Engineer: The target is the halobacterial output domain-containing protein from Halobacteria, possibly just one domain: MGTRVHLDDWDAVREQLRRFGESGDVTADGERIRVEFGSAHVDVSRTGRVSTGMPLHDFEQDEPVDLVVDHESGSLTVEGDDVSYTFRRPGG

The starting binder is: SPGESLAELVARLERLIRRSYRLAAEGMPKEFKAEARRIYRELFEQIKAKVRARNARIADELNRLYPGGDPIGVLELLKRFVANQ

The two are predicted to dock like this:
Amino acid sequence: MGTRVHLDDWDAVREQLRRFGESGDVTADGERIRVEFGSAHVDVSRTGRVSTGMPLHDFEQDEPVDLVVDHESGSLTVEGDDVSYTFRRPGG
Amino acid sequence: SPGESLAELVARLERLIRRSYRLAAEGMPKEFKAEARRIYRELFEQIKAKVRARNARIADELNRLYPGGDPIGVLELLKRFVANQ
Repeated sequence: MGTRVHLDDWDAVREQLRRFGESGDVTADGERIRVEFGSAHVDVSRTGRVSTGMPLHDFEQDEPVDLVVDHESGSLTVEGDDVSYTFRRPGG
Repeated sequence: SPGESLAELVARLERLIRRSYRLAAEGMPKEFKAEARRIYRELFEQIKAKVRARNARIADELNRLYPGGDPIGVLELLKRFVANQ
């Protein structure tokens, strides 16, 4: 349903997050990417740390993961061995 | 409130979630965020208890979605459950 990228493919991660964040503010350097949508955010580091902030919850994962990005639905899913978490982009 | 029906609790949850996502896009006051998170936890526990009394499998699915951070997914599941009661 979406595009799956692994954090080892950093160029792919950067491209997907830049596109995912087009409706918000994207800040990036060679080591991390932050996408902000008002008071919500997604932070992804090259080392495999993913963190998000939403009104009703925060999320953080420190291990290497896959990201599944669905630009049509506005969702970013963080998948690991024992974790599945979905960030839903405010505004769609 | 222990006296509220499941449908009433789900309606309150929907209003909280919709308001919270709207404010996320506009900028959310810190005090509202803390209060909203407290109310969300309280509503979720009350709702889960009522759901478990009716269908333990659905209550287990709610646990997998929470606190995993998908309030929209929680709400969608709950609305389908309520509609089928």

Analyst: All structures and binding effects here are computed predictions, plausible but unmeasured.

Engineer: Binder Y21, in helix 1, rests against target M54. Does Y21D gain or lose predicted affinity?

Analyst: It loses predicted affinity, so the starting design remains the incumbent, our best so far. No reliable bound arrangement emerges. A short, charged aspartate probably cannot replace an aromatic ring against methionine.

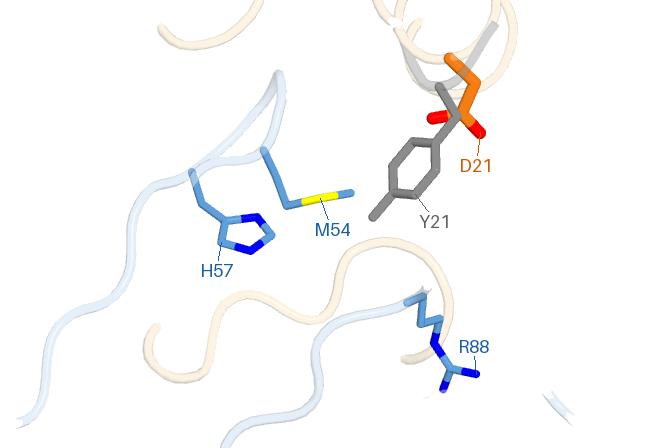
Y21D overlaid on the earlier pose, with the old side chain gray, the new one orange, and target M54, H57 and R88 blue. Dashes in these pictures mark polar contacts in a single prediction; the text counts only contacts that most of the models share.

Engineer: Binder A25 grazes target G38 and P90, while Y40 in helix 2 meets target L56. After A25S+Y40H, is binding more or less avid?

Analyst: Less avid, the prediction suggests, and the binder's placement is uncertain. Histidine may cover the leucine less well, but neither substitution is tested alone.

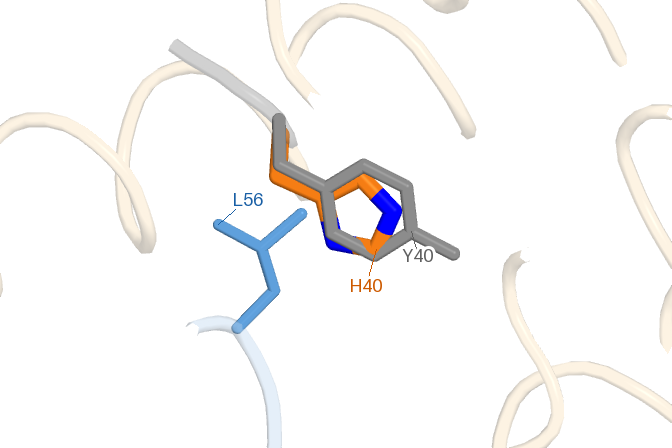
Y40H beside target L56.

Engineer: Binder L23 lightly touches target S39, and G73 in helix 4 skims target R88. Does L23E+G73A tighten or loosen the modelled complex?

Analyst: It tightens the modelled complex greatly and becomes the incumbent. E23 makes no lasting contact and A73 still only skims target R88, but binder I17 and A25 now pack against target L56 and P90, respectively. The benefit may be indirect: alanine stabilizes helices better than glycine, and glutamate suits solvent better than leucine.

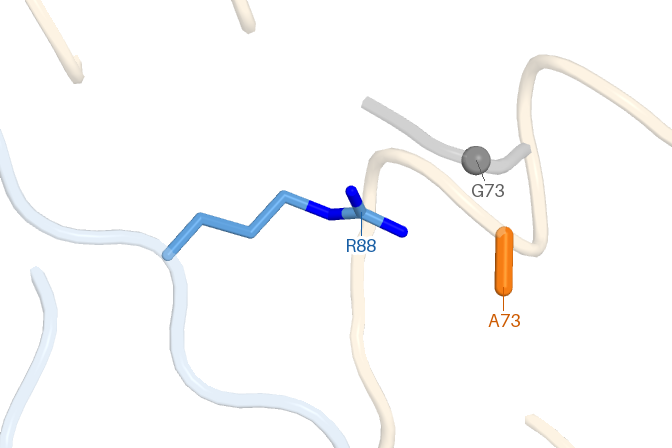
G73A beside target R88.

Engineer: In helix 1, S20 contacts target P55 and L56. Binder A24 sits against target P55 and P90 and shares a backbone hydrogen bond with target S39. What does S20I+A24Y do to affinity?

Analyst: Predicted affinity falls sharply. I20 keeps serine's partners, but Y24 has no stable contact, and binder I17 and Y21 lose target L56 and R88, respectively. Tyrosine is probably too large for this close approach, though I20 may contribute.

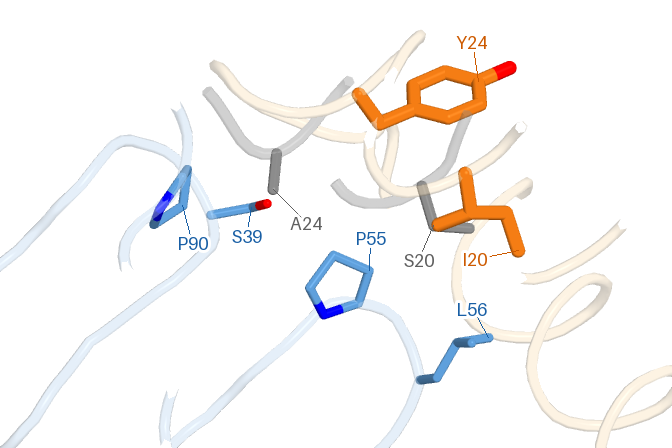
S20I+A24Y with target S39, P55, L56 and P90.

Engineer: A24L+G68V changes that same alanine and a binder loop glycine that brushes target H57, D58, F59 and Y85. Is binding more or less avid?

Analyst: Far less avid, by prediction. L24 lies against target S39, A40, P55 and P90, but binder positions 24 and 28 lose their hydrogen bonds to S39. V68 brushes only target Y85. Bulk at 24 may push the backbones apart, although valine could also strain the loop.

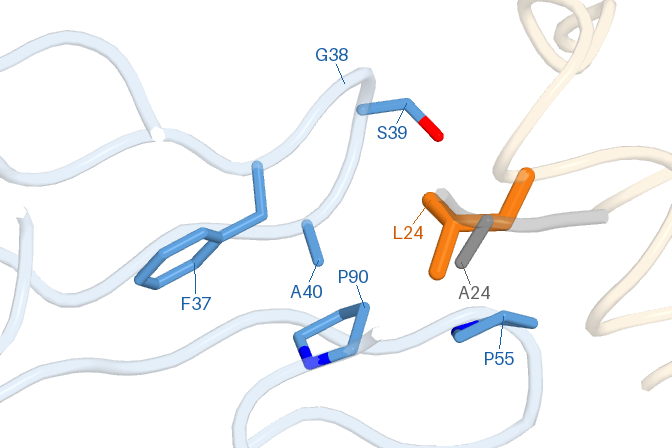
A24L with target F37, G38, S39, A40, P55 and P90.

Engineer: Binder loop residue D70 forms a salt bridge with target R88. Does D70N tighten or loosen the complex?

Analyst: It loosens the modelled complex greatly. N70 merely grazes target T86, and binder I72 and I17 lose target R88 and L56, respectively. Asparagine is about aspartate's size, so the missing negative charge is the likely cause.

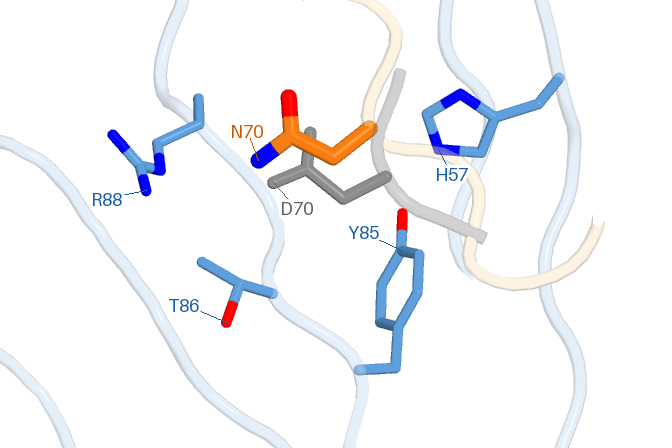
D70N with target H57, Y85, T86 and R88.

Engineer: Y40M+D70S replaces that aspartate and the tyrosine lying on target L56. Is affinity gained or lost?

Analyst: Much predicted affinity is lost, with no dependable docking. Removing the charge probably hurts again; methionine's share is unclear.

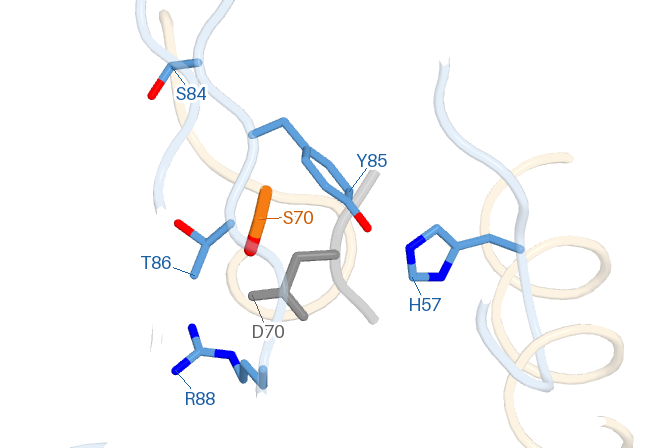
D70S overlaid on the earlier pose, with target H57, S84, Y85, T86 and R88.

Engineer: Binder K33, in helix 2, leans on target P55. After K33V, does the binder hold on more or less avidly?

Analyst: More avidly, the model suggests, so K33V joins the incumbent. Valine keeps that contact, while binder S20 and P71 lose their packing against target P55 and L56, respectively. The contacts don't explain the gain, though a compact nonpolar group may suit proline better than lysine does.

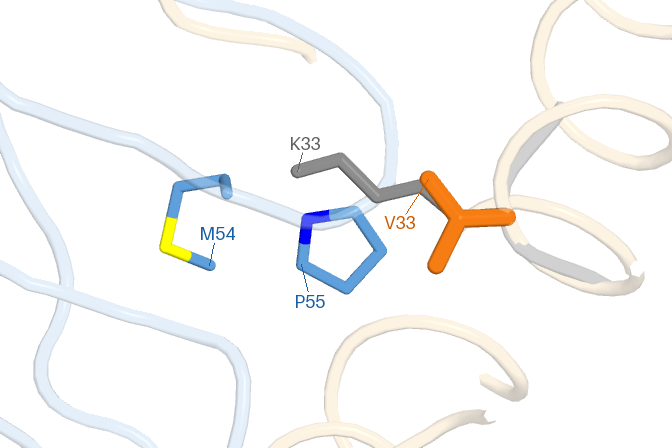
K33V with target M54 and P55.

Engineer: Binder E23 has no regular partner. Binder loop residue M28 touches target P55 and hydrogen-bonds through its backbone to target S39. Does E23A+M28Q make the complex tighter or looser?

Analyst: Looser, as modelled. Both new residues only skim target S39. Binder L16, S20 and P71 gain packing, but apparently too little to offset the hydrogen bond and proline contact lost at 28.

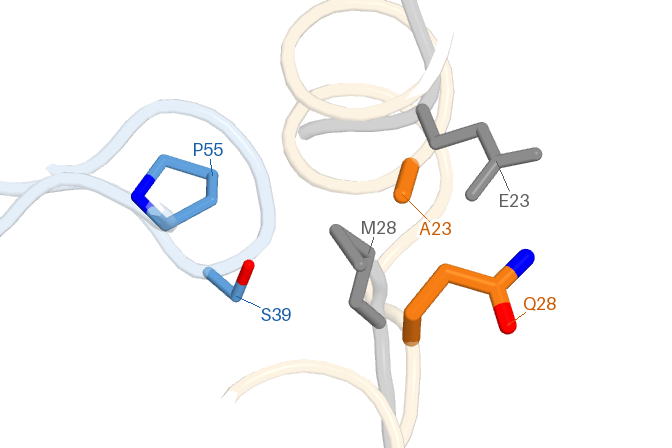
E23A+M28Q with target S39 and P55.

Engineer: This step repeats Y21D, with the tyrosine now against target M54 and R88. Does affinity rise or fall?

Analyst: Predicted affinity falls steeply, again without a trustworthy pose. Even near arginine, a negative charge seems no substitute for the ring's broad surface.

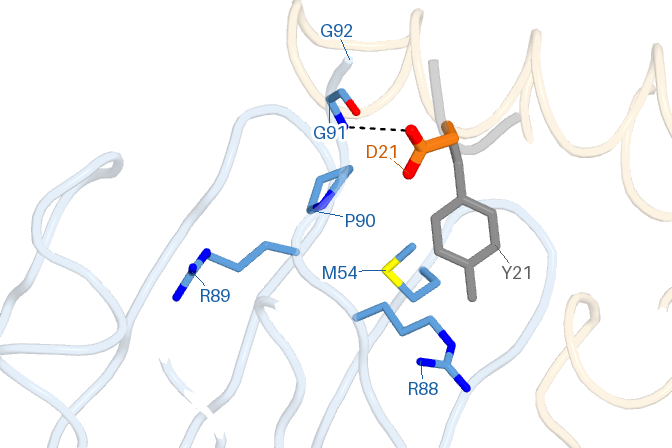
Y21D with target M54 and R88 through G92.

Engineer: M28I+R37Q changes that loop methionine and R37 in helix 2. The arginine hydrogen-bonds to the backbone of target M54, P55 and H57, lies along target L56, and pairs with target D58. Is binding more or less avid?

Analyst: Much less avid in the prediction, which finds no convincing placement. Glutamine lacks arginine's reach and charge, so probably cannot sustain that network, though isoleucine may also cost something.

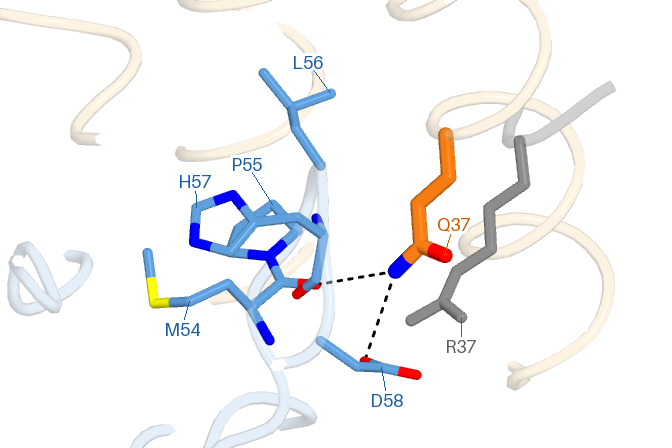
R37Q with target M54 through D58.

Engineer: M28A+F32Y again replaces the methionine by target S39 and P55, plus a helix 2 phenylalanine with no consistent contact. Does the complex tighten or loosen?

Analyst: The modelled complex tightens, and both substitutions enter the incumbent. A28 keeps the backbone bond to target S39, Y32 grazes target P55, and binder L16 and P71 settle against target L56. Methionine's side chain seems dispensable, but neither substitution can be credited alone.

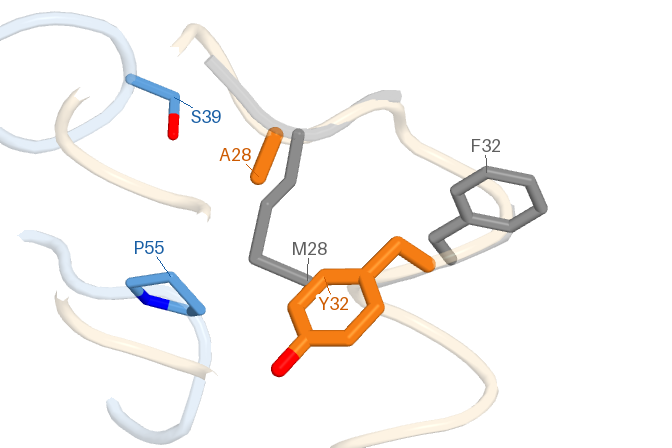
M28A+F32Y with target S39 and P55.

Engineer: Binder I72, in helix 4, presses against target R88. Does I72P gain or lose affinity?

Analyst: It loses a great deal of predicted affinity. Proline hardly reaches target R88, although binder R37 and G69 add contacts with target D58 and H57, respectively. Isoleucine probably supports the arginine in a way proline's short, rigid ring cannot.

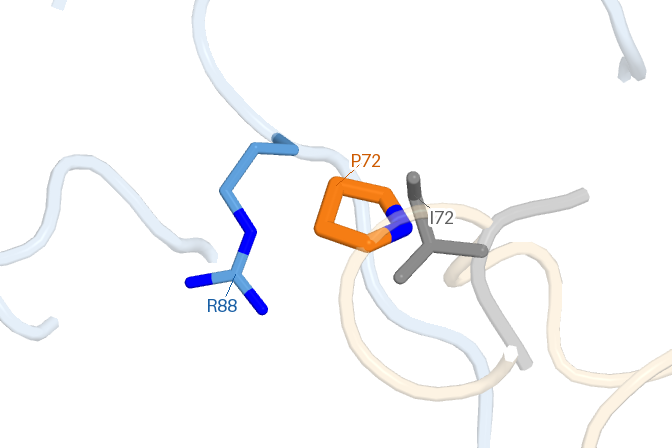
I72P beside target R88.

Engineer: Binder loop residue G69 brushes target H57 and Y85, and E76 in helix 4 has no stable partner. After G69N+E76D, is binding more or less avid?

Analyst: Less avid, as computed. N69 hydrogen-bonds to the backbone of target S84 and meets target Y85, while D76 stays unengaged and binder D70 loses its packing against target T86. The new contacts may displace the loop, or aspartate may weaken the helix.

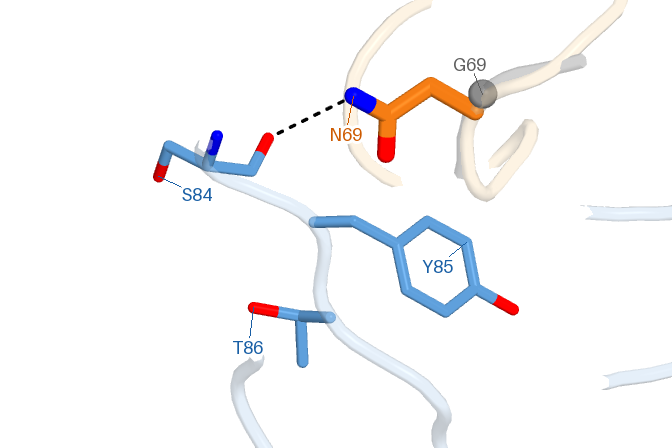
G69N with target S84, Y85 and T86.

Engineer: A36G+G69A alters that glycine and a helix 2 alanine that just reaches target L56. Is the complex tighter or looser?

Analyst: Far looser in the model. Both positions keep their faint contacts, yet binder A28 loses its bond to target S39. Local contacts don't explain this; glycine may destabilize the helix, or alanine restrict the loop.

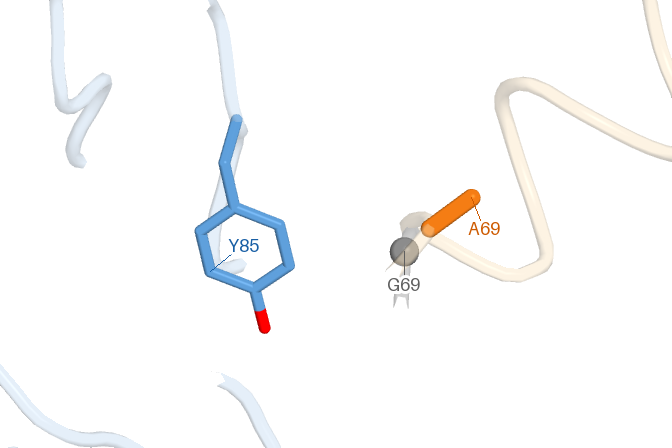
G69A beside target Y85.

Engineer: Binder A28 holds target S39 through its backbone. Does A28W raise or lower affinity?

Analyst: It lowers predicted affinity sharply. The hydrogen bond survives, but binder P71 loses target L56. Accommodating the large ring may shift the binder.

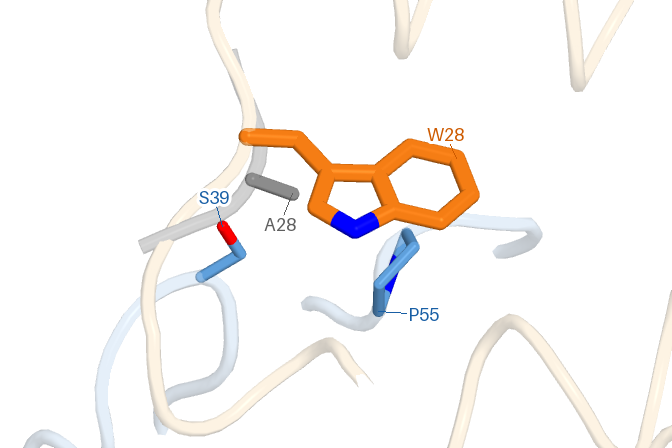
A28W with target S39 and P55.

Engineer: In helix 1, L16 rests on target L56 and A25 on target P90. After L16M+A25L, is binding more or less avid?

Analyst: Far less avid, the prediction indicates. L25 keeps target P90 and adds target F37, but M16 only grazes target L56, and binder P71 loses target L56 and H57. Extra bulk at 25 may tilt the binder, though methionine could also be responsible.

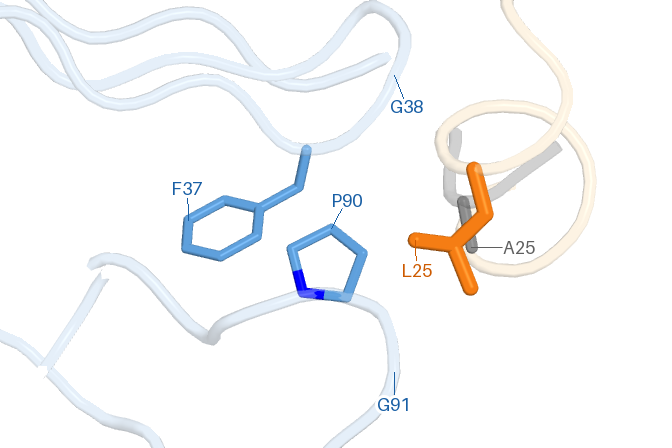
A25L with target F37, G38, P90 and G91.

Engineer: A28T replaces the alanine bonded to target S39. Does it tighten or loosen the complex?

Analyst: It loosens the modelled complex greatly. The backbone bond remains, so the contacts offer no explanation. Threonine's branching near the backbone may suit this loop poorly.

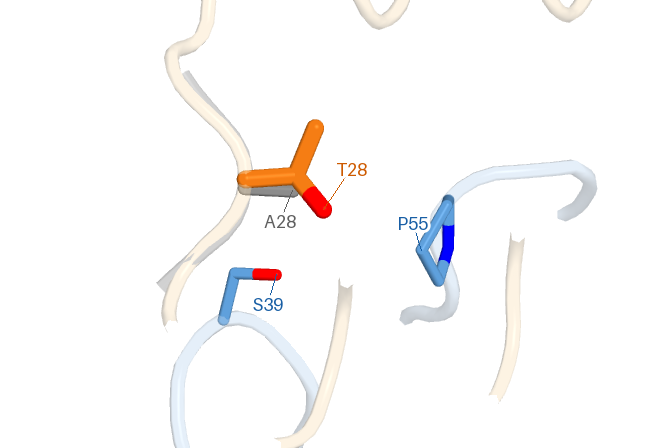
A28T with target S39 and P55.

Engineer: Which design is best overall?

Analyst: The incumbent carrying L23E+M28A+F32Y+K33V+G73A has a confidently modelled interface and is predicted to bind far better than the start. Its sequence is: SPGESLAELVARLERLIRRSYREAAEGAPKEYVAEARRIYRELFEQIKAKVRARNARIADELNRLYPGGDPIAVLELLKRFVANQ

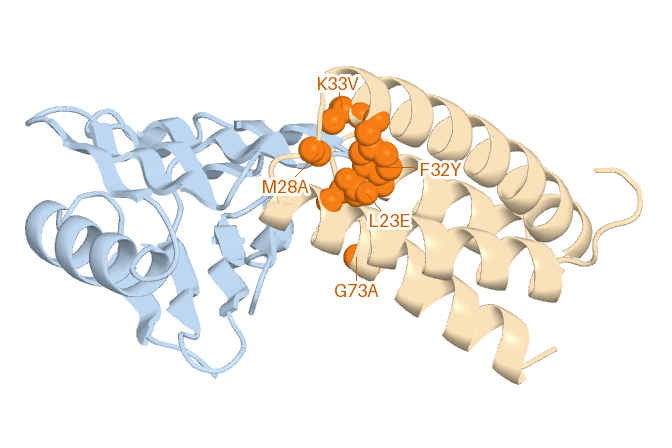
The final complex, with the target pale blue, the binder pale orange, and side chains that differ from the start as orange spheres.

Engineer: What does this target want from a binder?

Analyst: The predictions favor largely nonpolar cover for target P55 and L56, supplied by binder L16, S20, V33, Y40 and P71. They favor arginine at binder 37, gripping the target's backbone and D58. Around target R88, they prefer a negative charge at binder 70, isoleucine at 72, and an aromatic ring at 21, which also meets target M54 and P90.

Alanines at binder 24, 25 and 28 appear to allow a close approach to target S39 and P90, with 24 and 28 bonding through their backbones. The predictions disfavor bulk at 24 and 25 and replacing the loop glycines 68 and 69, though that evidence comes from paired substitutions. They also argue against aspartate at 21, tryptophan or threonine at 28, a neutral residue at 70, and proline at 72.